# Fitting a minibinder to a helical face of a DUF309 protein

A histidine, flanked in the sequence by two tryptophans, sits on the helical face of a DUF309 domain-containing protein from Tateyamaria. Acidic side chains lie near it, and a stretch rich in lysine and arginine lies farther along. That face was the target for an 88-residue minibinder.

Target sequence, possibly one domain of the protein: MSDFRNPPHAYVPGQTIRHPEGLFDPLKVGIHNAMTEDEMQSSLAWRAGIRFRDDGFYWECHEVLEALWLATPDGALRNYVQAVIQLANAQLKSRMDRPKAVRRLCMIVQSLLDECEGRTMILGQNVERLRAEACALQDLHQNKQ

Starting binder: QERRERREKRLRKFVRRVLRRERRRRRRASGGDDDVDLAALFDIDRLFKKVMKALAKAGLDHLSEDDAREIRKMLWVEGVEVYDEDED

Co-folded model of the target and the binder:
Amino acid sequence: MSDFRNPPHAYVPGQTIRHPEGLFDPLKVGIHNAMTEDEMQSSLAWRAGIRFRDDGFYWECHEVLEALWLATPDGALRNYVQAVIQLANAQLKSRMDRPKAVRRLCMIVQSLLDECEGRTMILGQNVERLRAEACALQDLHQNKQ
Amino acid sequence: QERRERREKRLRKFVRRVLRRERRRRRRASGGDDDVDLAALFDIDRLFKKVMKALAKAGLDHLSEDDAREIRKMLWVEGVEVYDEDED
């Protein structure tokens, strides 16, 4: 039995209805500024955020991971969480037909991944796979207006 | 629902004003060069502080956690679009 469920729909600004306030608050419990990497990786916010992005719920990924990012001290972990959020934002902008924004967000993702201390794995995720996703998304929108 | 939408519209207008001022400031500092470091432009912590300072100056400093979250999301997502806006 999963600890959490996907939201009832993906929120896409201008296209779908906003979620009720507080819908995602239960996923943010237990976040604090002294979490180890293992505690972050096991957290509801991280696991839900990753699943939400995998399942096409990009705005929702941002919503839950921002709480984790805000609590995370400066460093490779914070930069990686921010990179995941910005890739979700780029994917959201792709859904909104905003190719300039997609390209710039993908560049920001790649820049953030350069600041992850050369690590290959962070929070159970392959860093270079995320970089490849950002590059592919950027290339997909390279010649669009 | 309507009250939330009106508050969000006011906040978005304020956030975009701050972002436009920051874009102008950085372009002047770079001598008008459009080749701006995107990572530095979208330093969310710095931009959030600037927005909060501007809101306090305008007498709008009693914000809920939901308002702060919406401001940050606007900075994360809309900042890149403000940067690409045409200037007159």

All structures and binding outcomes here were computed, and none was measured. A script chose the swaps, and each candidate was built on and compared with the working design, the best one so far. Swaps always refer to the binder, and the target's residues are labelled as such.

## 1. Arg4Asn + Ala39Thr + Lys73Leu + Val80Leu

In the first helix, Arg4 lay against target Arg18 and hydrogen-bonded to the backbone of target His19. Loop residue Ala39 had no steady partner. In the third helix, Lys73 touched target Trp59 and His62 and paired with Glu63, while Val80 rested on target Ala101, Arg104 and Leu105.

The candidate came out far behind in the prediction. It could not be placed reliably on the target, leaving no way to single out a swap.

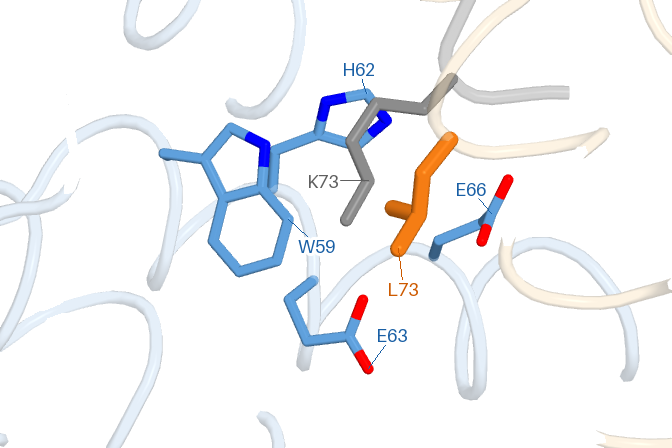
Lys73Leu beside target Trp59, His62, Glu63 and Glu66, with the old side chain gray, the new one orange and target residues blue. In every panel, a dashed line is a polar contact in that particular model; the discussion ignores those that don't recur across predictions.

## 2. Glu8Met + Glu70Leu + Glu81Arg

Glu8 and Glu70, from the first and third helices, both formed salt bridges with target Arg18. Glu81 paired with target Lys93 and Arg98 and touched Ala101.

The prediction put this one far behind. The binder shifted, and none of the new side chains found a lasting partner. Losing acids that faced basic residues probably hurt, and Arg81 may have added repulsion.

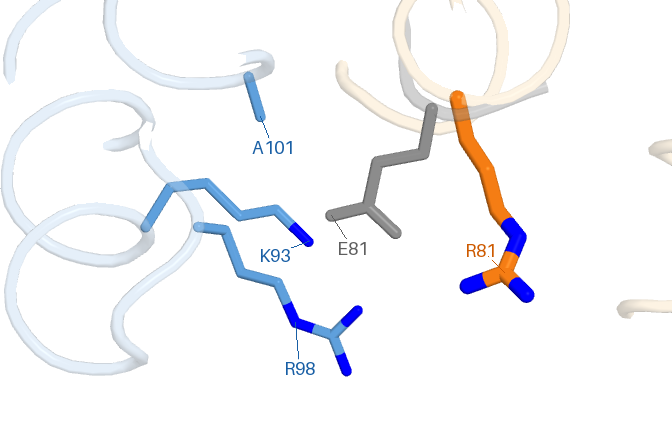
Glu81Arg with target Lys93, Arg98 and Ala101.

## 3. Arg4Val + Ile44Val + Arg72Gln + Val80Phe

Arg4 met target Arg18 and His19, and Ile44, in the second helix, leaned on target Trp69. Arg72 paired with target Glu66 and touched Leu70, while Val80 sat against target Ala101, Arg104 and Leu105.

This combination came out far behind, with no dependable predicted complex. Phenylalanine may have crowded the space valine filled, though any of the swaps could have contributed.

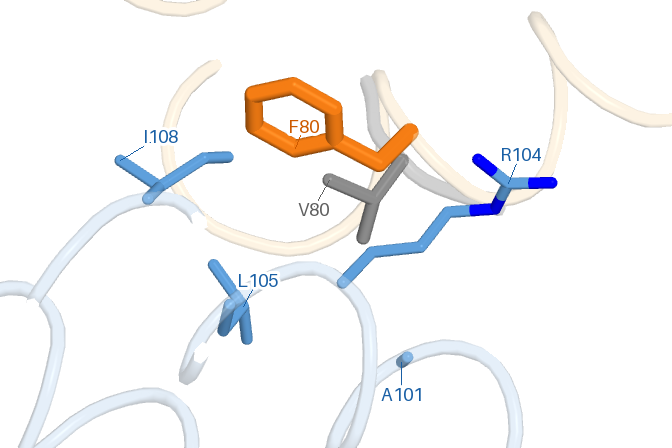
Val80Phe among target Ala101, Arg104, Leu105 and Ile108.

## 4. Arg25Lys + Trp76Met + Glu81Asp

Arg25, in the first helix, made no steady contact. Trp76, in the third, spanned target His62, Trp69, Gln82, Ile85 and Gln86, and Glu81 bridged target Lys93 and Arg98.

The candidate came out ahead in the prediction and became the working design. Met76 retained target His62, Trp69 and Gln86, Asp81 kept the salt bridges, and Lys25 stayed free. The backbone of binder Phe42 gained a hydrogen bond to target Gln82, although some contacts along the third helix lapsed. Flexible methionine may have settled more easily than a rigid ring, but the gain belonged to the swaps as a group.

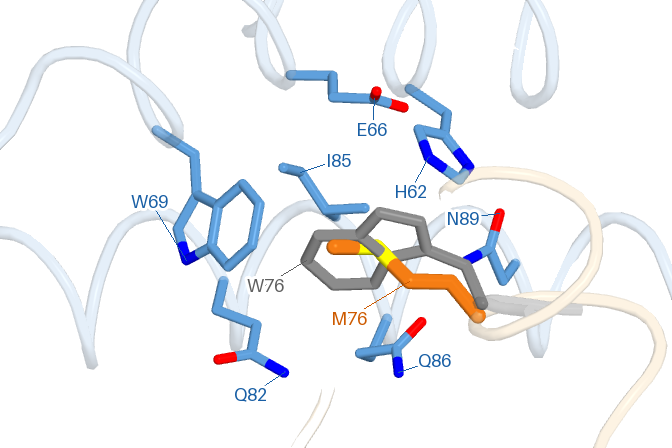
Trp76Met with target His62, Trp69, Gln82, Ile85 and Gln86.

## 5. Leu38Phe

Leu38, in the loop after the first helix, lay across target Arg104, Met107 and Ile108.

The prediction came out about level, so leucine stayed. Phe38 kept target Arg104 and Ile108 but missed Met107. Binder Phe42 lost contacts while the third helix gained salt bridges, suggesting a roughly even trade.

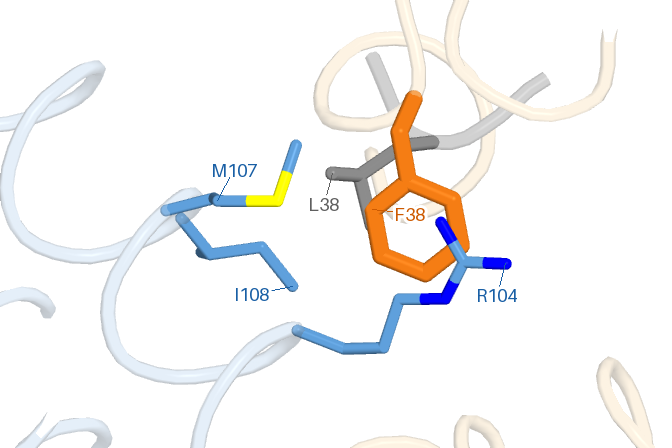
Leu38Phe beside target Arg104, Met107 and Ile108.

## 6. Arg4Phe + Phe42Thr + Arg69Leu + Arg72Ala

Loop residue Phe42 covered target Ile108, Ser111 and Leu112, with its backbone bonded to Gln82. The binder's Arg4 touched target Glu21, its Arg69 sat near the like charge of target Lys28, and its Arg72 touched target Leu70.

The candidate fell far behind in the prediction, and its position on the target was uncertain. Giving up an aromatic contact and several arginines near acidic target residues may have been too much at once.

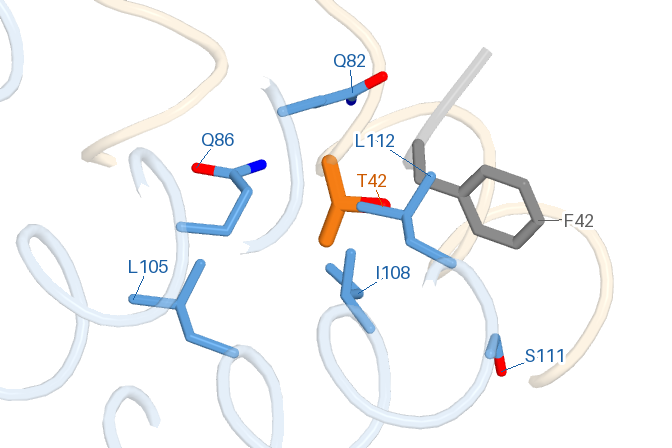
Phe42Thr laid onto the earlier design's pose, near target Gln82, Ile108, Ser111 and Leu112.

## 7. Met76Leu

Met76 reached from the third helix to target His62, Trp69 and Gln86.

On its own, this swap came out far behind in the prediction. Leu76 held only target His62, and neighbouring Val77 lost target Asn89. Leucine is similarly hydrophobic, but shorter and branched, so it probably lacked the reach that methionine and tryptophan shared.

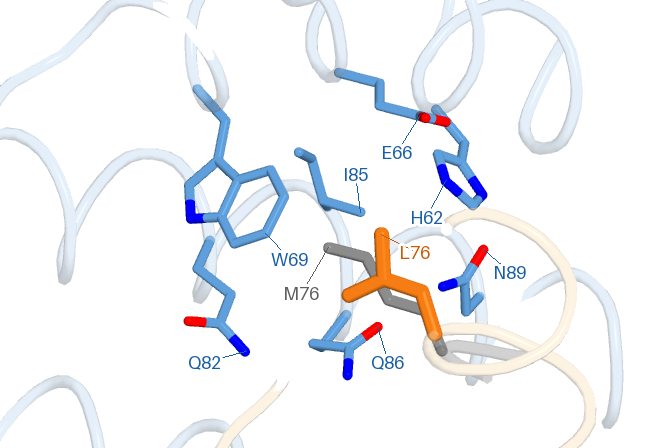
Met76Leu with target His62, Trp69, Gln86 and Asn89.

## 8. Asp84Thr

Near the end of the third helix, Asp84 touched target Lys100 and formed a salt bridge with Arg104.

Threonine came out behind in the prediction. It still touched target Lys100 but could not make the bridge, and a new pairing between binder Lys73 and target Glu66 did not compensate. This basic patch seemed to prefer an acid.

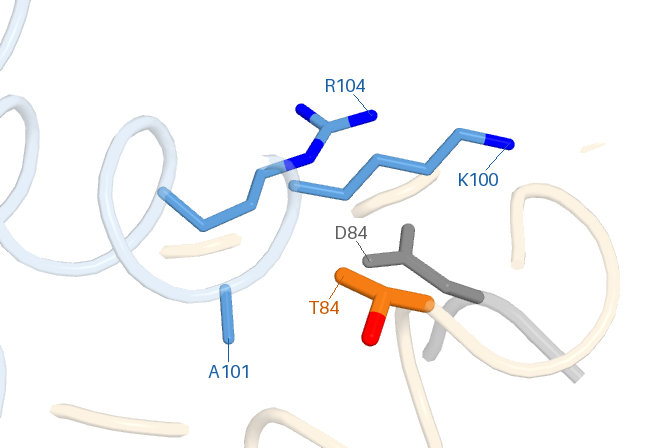
Asp84Thr beside target Lys100, Ala101 and Arg104.

## 9. Lys73Met

Lys73 stretched along target Trp59 and His62 to a salt bridge with Glu63.

The prediction placed methionine ahead, and it joined the working design. Met73 touched the same target residues without the charge, and binder Arg7 gained a salt bridge to target Glu21. A long nonpolar chain plausibly suited the rings better, since partly burying a lysine costs it favorable contact with water.

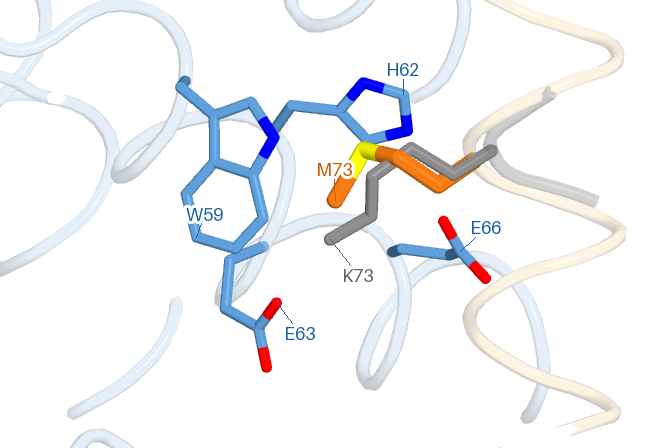
Lys73Met against target Trp59, His62, Glu63 and Glu66.

## 10. Phe42Tyr

In the model of this working design, Phe42 touched only target Ile108.

Tyrosine came out neither ahead nor behind in the prediction and was not kept. It also reached target Ser111 and Leu112, and its backbone bonded to Gln82. Phenylalanine had done the same in an earlier model, so the hydroxyl apparently added little.

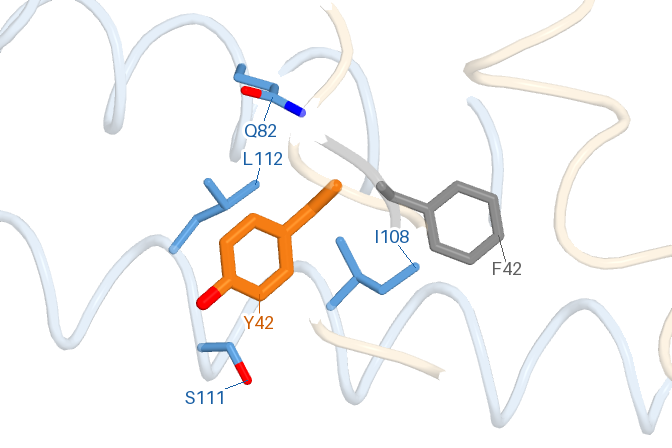
Phe42Tyr with target Gln82, Ile108, Ser111 and Leu112.

## 11. Arg4Phe + Phe42Asp + Arg69Glu

Arg4 paired with target Glu21 and contacted Arg18 and His19, while Phe42 rested on target Ile108. Binder Arg69 bridged to target Glu63, close to Lys28.

This set landed far behind in the prediction, without a trustworthy binding position. Putting one acid on a hydrophobic patch and another opposite target Glu63 could each have been costly.

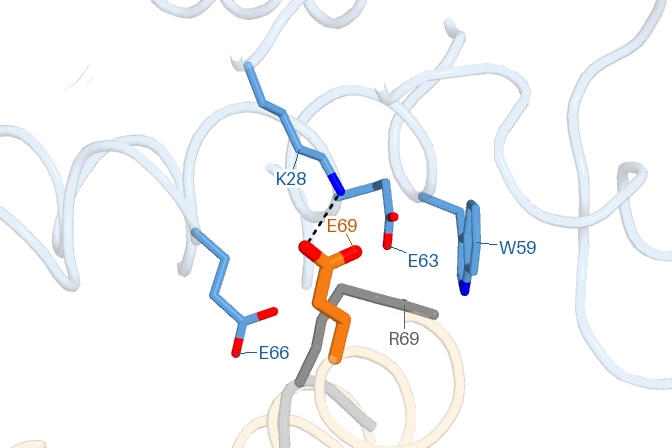
Arg69Glu near target Lys28, Trp59, Glu63 and Glu66.

## 12. Asp45Arg + Met76Leu + Asp84Thr

Asp45, in the second helix, paired with target Arg78 near Asp74. Met76 touched target His62 and Trp69, and Asp84 bridged to target Arg104.

The candidate came out far behind, and the prediction settled on no clear arrangement. Met76Leu and Asp84Thr had each lost ground alone, so the effect of reversing the charge at position 45 remained unknown.

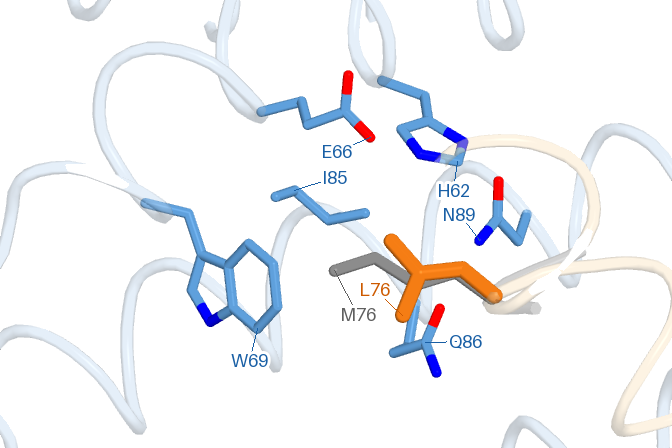
Met76Leu among target His62, Trp69, Ile85 and Gln86.

## 13. Met73Ser

Met73 lay along target Trp59, His62 and Glu63.

Serine came out behind in the prediction. It only grazed target His62 and Glu66, and binder Arg4, Arg7 and Val77 each lost an interaction. Removing lysine's charge was evidently not enough, and length probably mattered too.

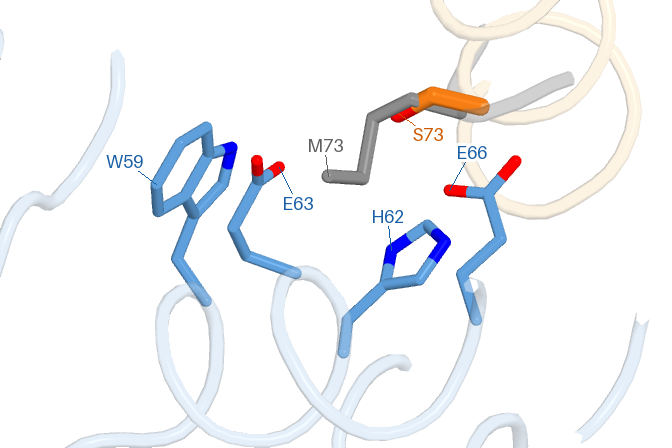
Met73Ser beside target Trp59, His62, Glu63 and Glu66.

## 14. Arg7Tyr + Asp35Met + Val80Asn + Asp84His

Arg7 paired with target Glu21, while Asp35, in the loop, and Asp84 both paired with target Arg104. Val80 nestled against target Ala101, Arg104 and Leu105.

In the prediction this candidate trailed far behind and could not be docked with any certainty. It removed charge pairs and put a polar amide on a largely nonpolar surface, either of which might have explained the drop.

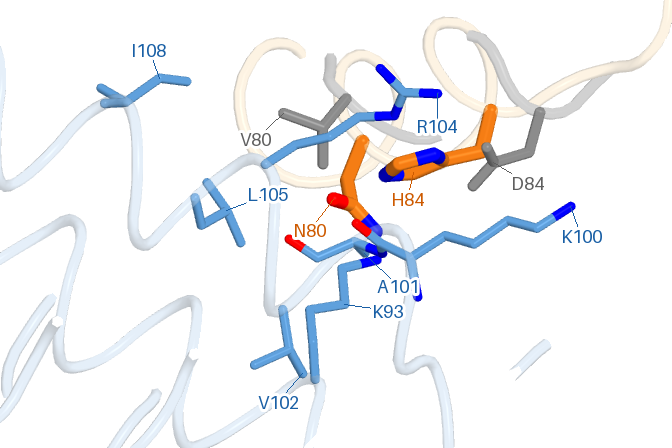
Val80Asn and Asp84His laid onto the earlier design's pose, near target Lys100, Ala101, Arg104 and Leu105.

## 15. Asp35Pro + Ala39His + Val77Gln + Asp84Glu

In the loop, Asp35 bridged to target Arg104 and Ala39 had no steady partner. In the third helix, Val77 touched target Asn89, and Asp84 met target Lys100 and Arg104.

The candidate came out ahead in the prediction, and all four swaps entered the working design. Gln77 hydrogen-bonded to target His62 and Asn89, with a backbone bond to Lys93. Glu84 paired with target Arg98, touched Lys100 and bonded to the backbone of Ala101. Binder Met76 gained target Gln82 and Ile85, while Pro35 and His39 made no lasting contact. The longer polar side chains offered a likely explanation, though neither was tested alone.

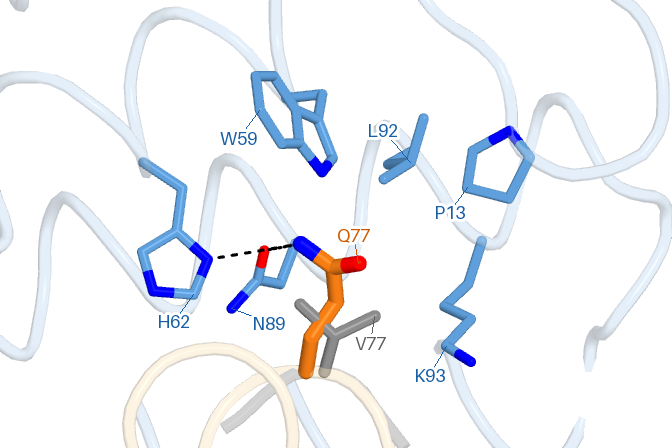
Val77Gln with target Trp59, His62, Asn89 and Lys93.

## 16. Lys13Ala + Leu41Glu + Phe42Ala

Lys13, in the first helix, had no regular partner. Loop residues Leu41 and Phe42 shared target Ile108, and Phe42 also covered target Ser111 and Leu112.

The prediction left this candidate far behind. Glu41 gained a salt bridge to target Arg104, Ala42 kept target Leu112 and the backbone bond to Gln82, and Ala13 stayed free. Neither loop position still touched target Ile108, suggesting that a charge pair could not replace the lost hydrophobic cover.

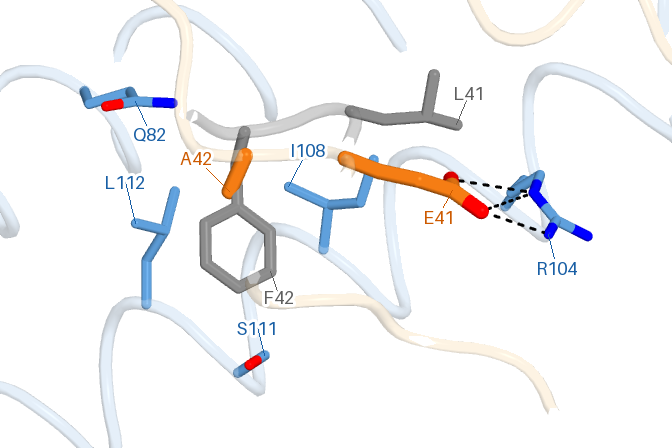
Phe42Ala and Leu41Glu near target Arg104, Ile108, Ser111 and Leu112.

## 17. Glu65Asp + Met73Phe + Met76Arg

Glu65, in the third helix, brushed target Leu70. Met73 touched target Trp59, His62, Glu63 and Glu66, while Met76 contacted target His62, Trp69, Gln82, Ile85 and Gln86.

Together the swaps came out far behind, with no reliable predicted placement. A stiff ring at 73 or a buried charge at 76 may have disrupted the fit around the target's histidine.

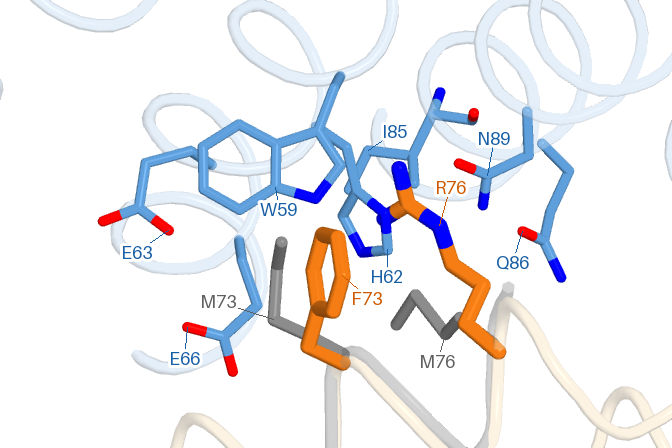
Met76Arg and Met73Phe laid onto the earlier design's pose, with target Trp59, His62, Ile85 and Gln86.

## 18. Glu8Gln + Leu38Glu + Met76Tyr

Glu8 paired with target Arg18, and Leu38 touched target Arg104 and Ile108. Met76 filled the space bordered by target His62, Trp69, Gln82, Ile85 and Gln86.

This candidate also finished far behind in the prediction. Tyr76 kept all of methionine's partners, so its contacts did not explain the loss. Gln8 only skimmed target Arg18, and Glu38 put a charge against target Met107 and Ile108, both plausible costs.

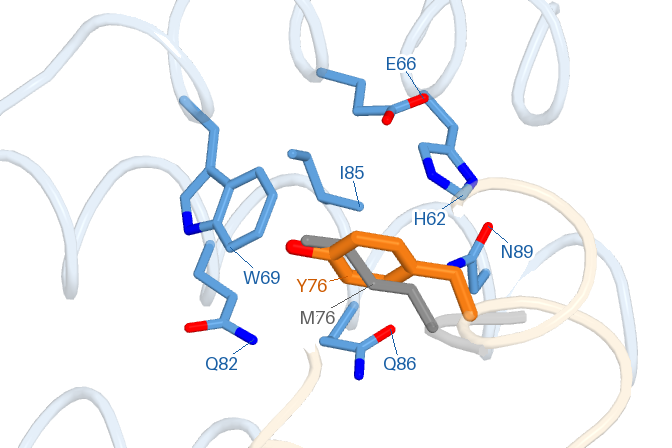
Met76Tyr among target His62, Trp69, Gln82, Ile85 and Gln86.

## 19. Gln1Met + Phe42Trp + Met76Asn

Gln1, at the binder's tip, had no steady contact. Phe42 covered target Ile108, Ser111 and Leu112, and Met76 reached from target His62 to Trp69 and Ile85.

The candidate came out far behind in the prediction. Met1 stayed free, and Trp42 kept target Ile108 and Leu112. Asn76 touched target His62 and hydrogen-bonded to Gln86 and, through the backbone, Asn89, but lost Trp69, Gln82 and Ile85. As with leucine, short reach was a likely problem, though this swap was not isolated.

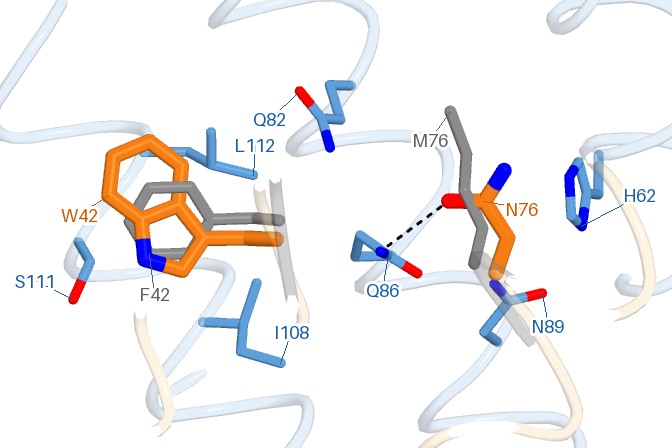
Met76Asn and Phe42Trp with target His62, Gln86, Asn89, Ile108 and Leu112.

## What this target wants from a binder

The best design was candidate 15, which came out far ahead of the start in the prediction and had a confidently modelled interface. It carried Arg25Lys + Asp35Pro + Ala39His + Lys73Met + Trp76Met + Val77Gln + Glu81Asp + Asp84Glu.

Final binder: QERRERREKRLRKFVRRVLRRERRKRRRASGGDDPVDLHALFDIDRLFKKVMKALAKAGLDHLSEDDAREIRMMLMQEGVDVYEEDED

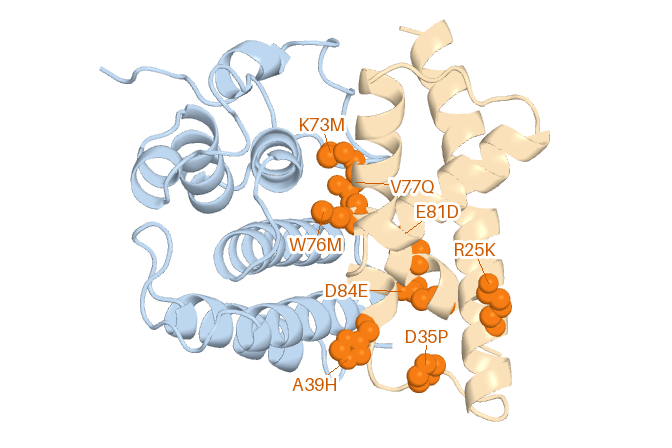
The whole final complex, with the target pale blue, the binder pale orange and side chains that differ from the start as orange spheres.

The predictions favored long, flexible, nonpolar side chains around target His62. Single swaps gave the clearest evidence: methionine beat lysine and serine at binder position 73, beside target Trp59, and far outdid leucine at 76, where it reached target Trp69. Glutamine at 77 supplied hydrogen bonds to target His62 and Asn89, though it arrived in a group.

Hydrophobic cover appeared to matter on target Ile108, with leucine or phenylalanine at binder position 38, leucine at 41, and phenylalanine or tyrosine at 42. Binder Ile44 met target Trp69, and Val80 met target Ala101 and Leu105. Their replacements failed only alongside other swaps, so those preferences were less certain.

Around this core, the favored designs matched charges. Binder acids at 81, 84 and 87 faced the target's Lys93, Arg98, Lys100 and Arg104, those at 8 and 70 faced target Arg18, and the one at 45 faced target Arg78. Binder arginines at 69 and 72 met target Glu63 and Glu66. The predictions argued against shortening 73 or 76 and neutralizing 84 and, more tentatively, against removing the other charge pairs or making the loop's hydrophobic residues small or acidic.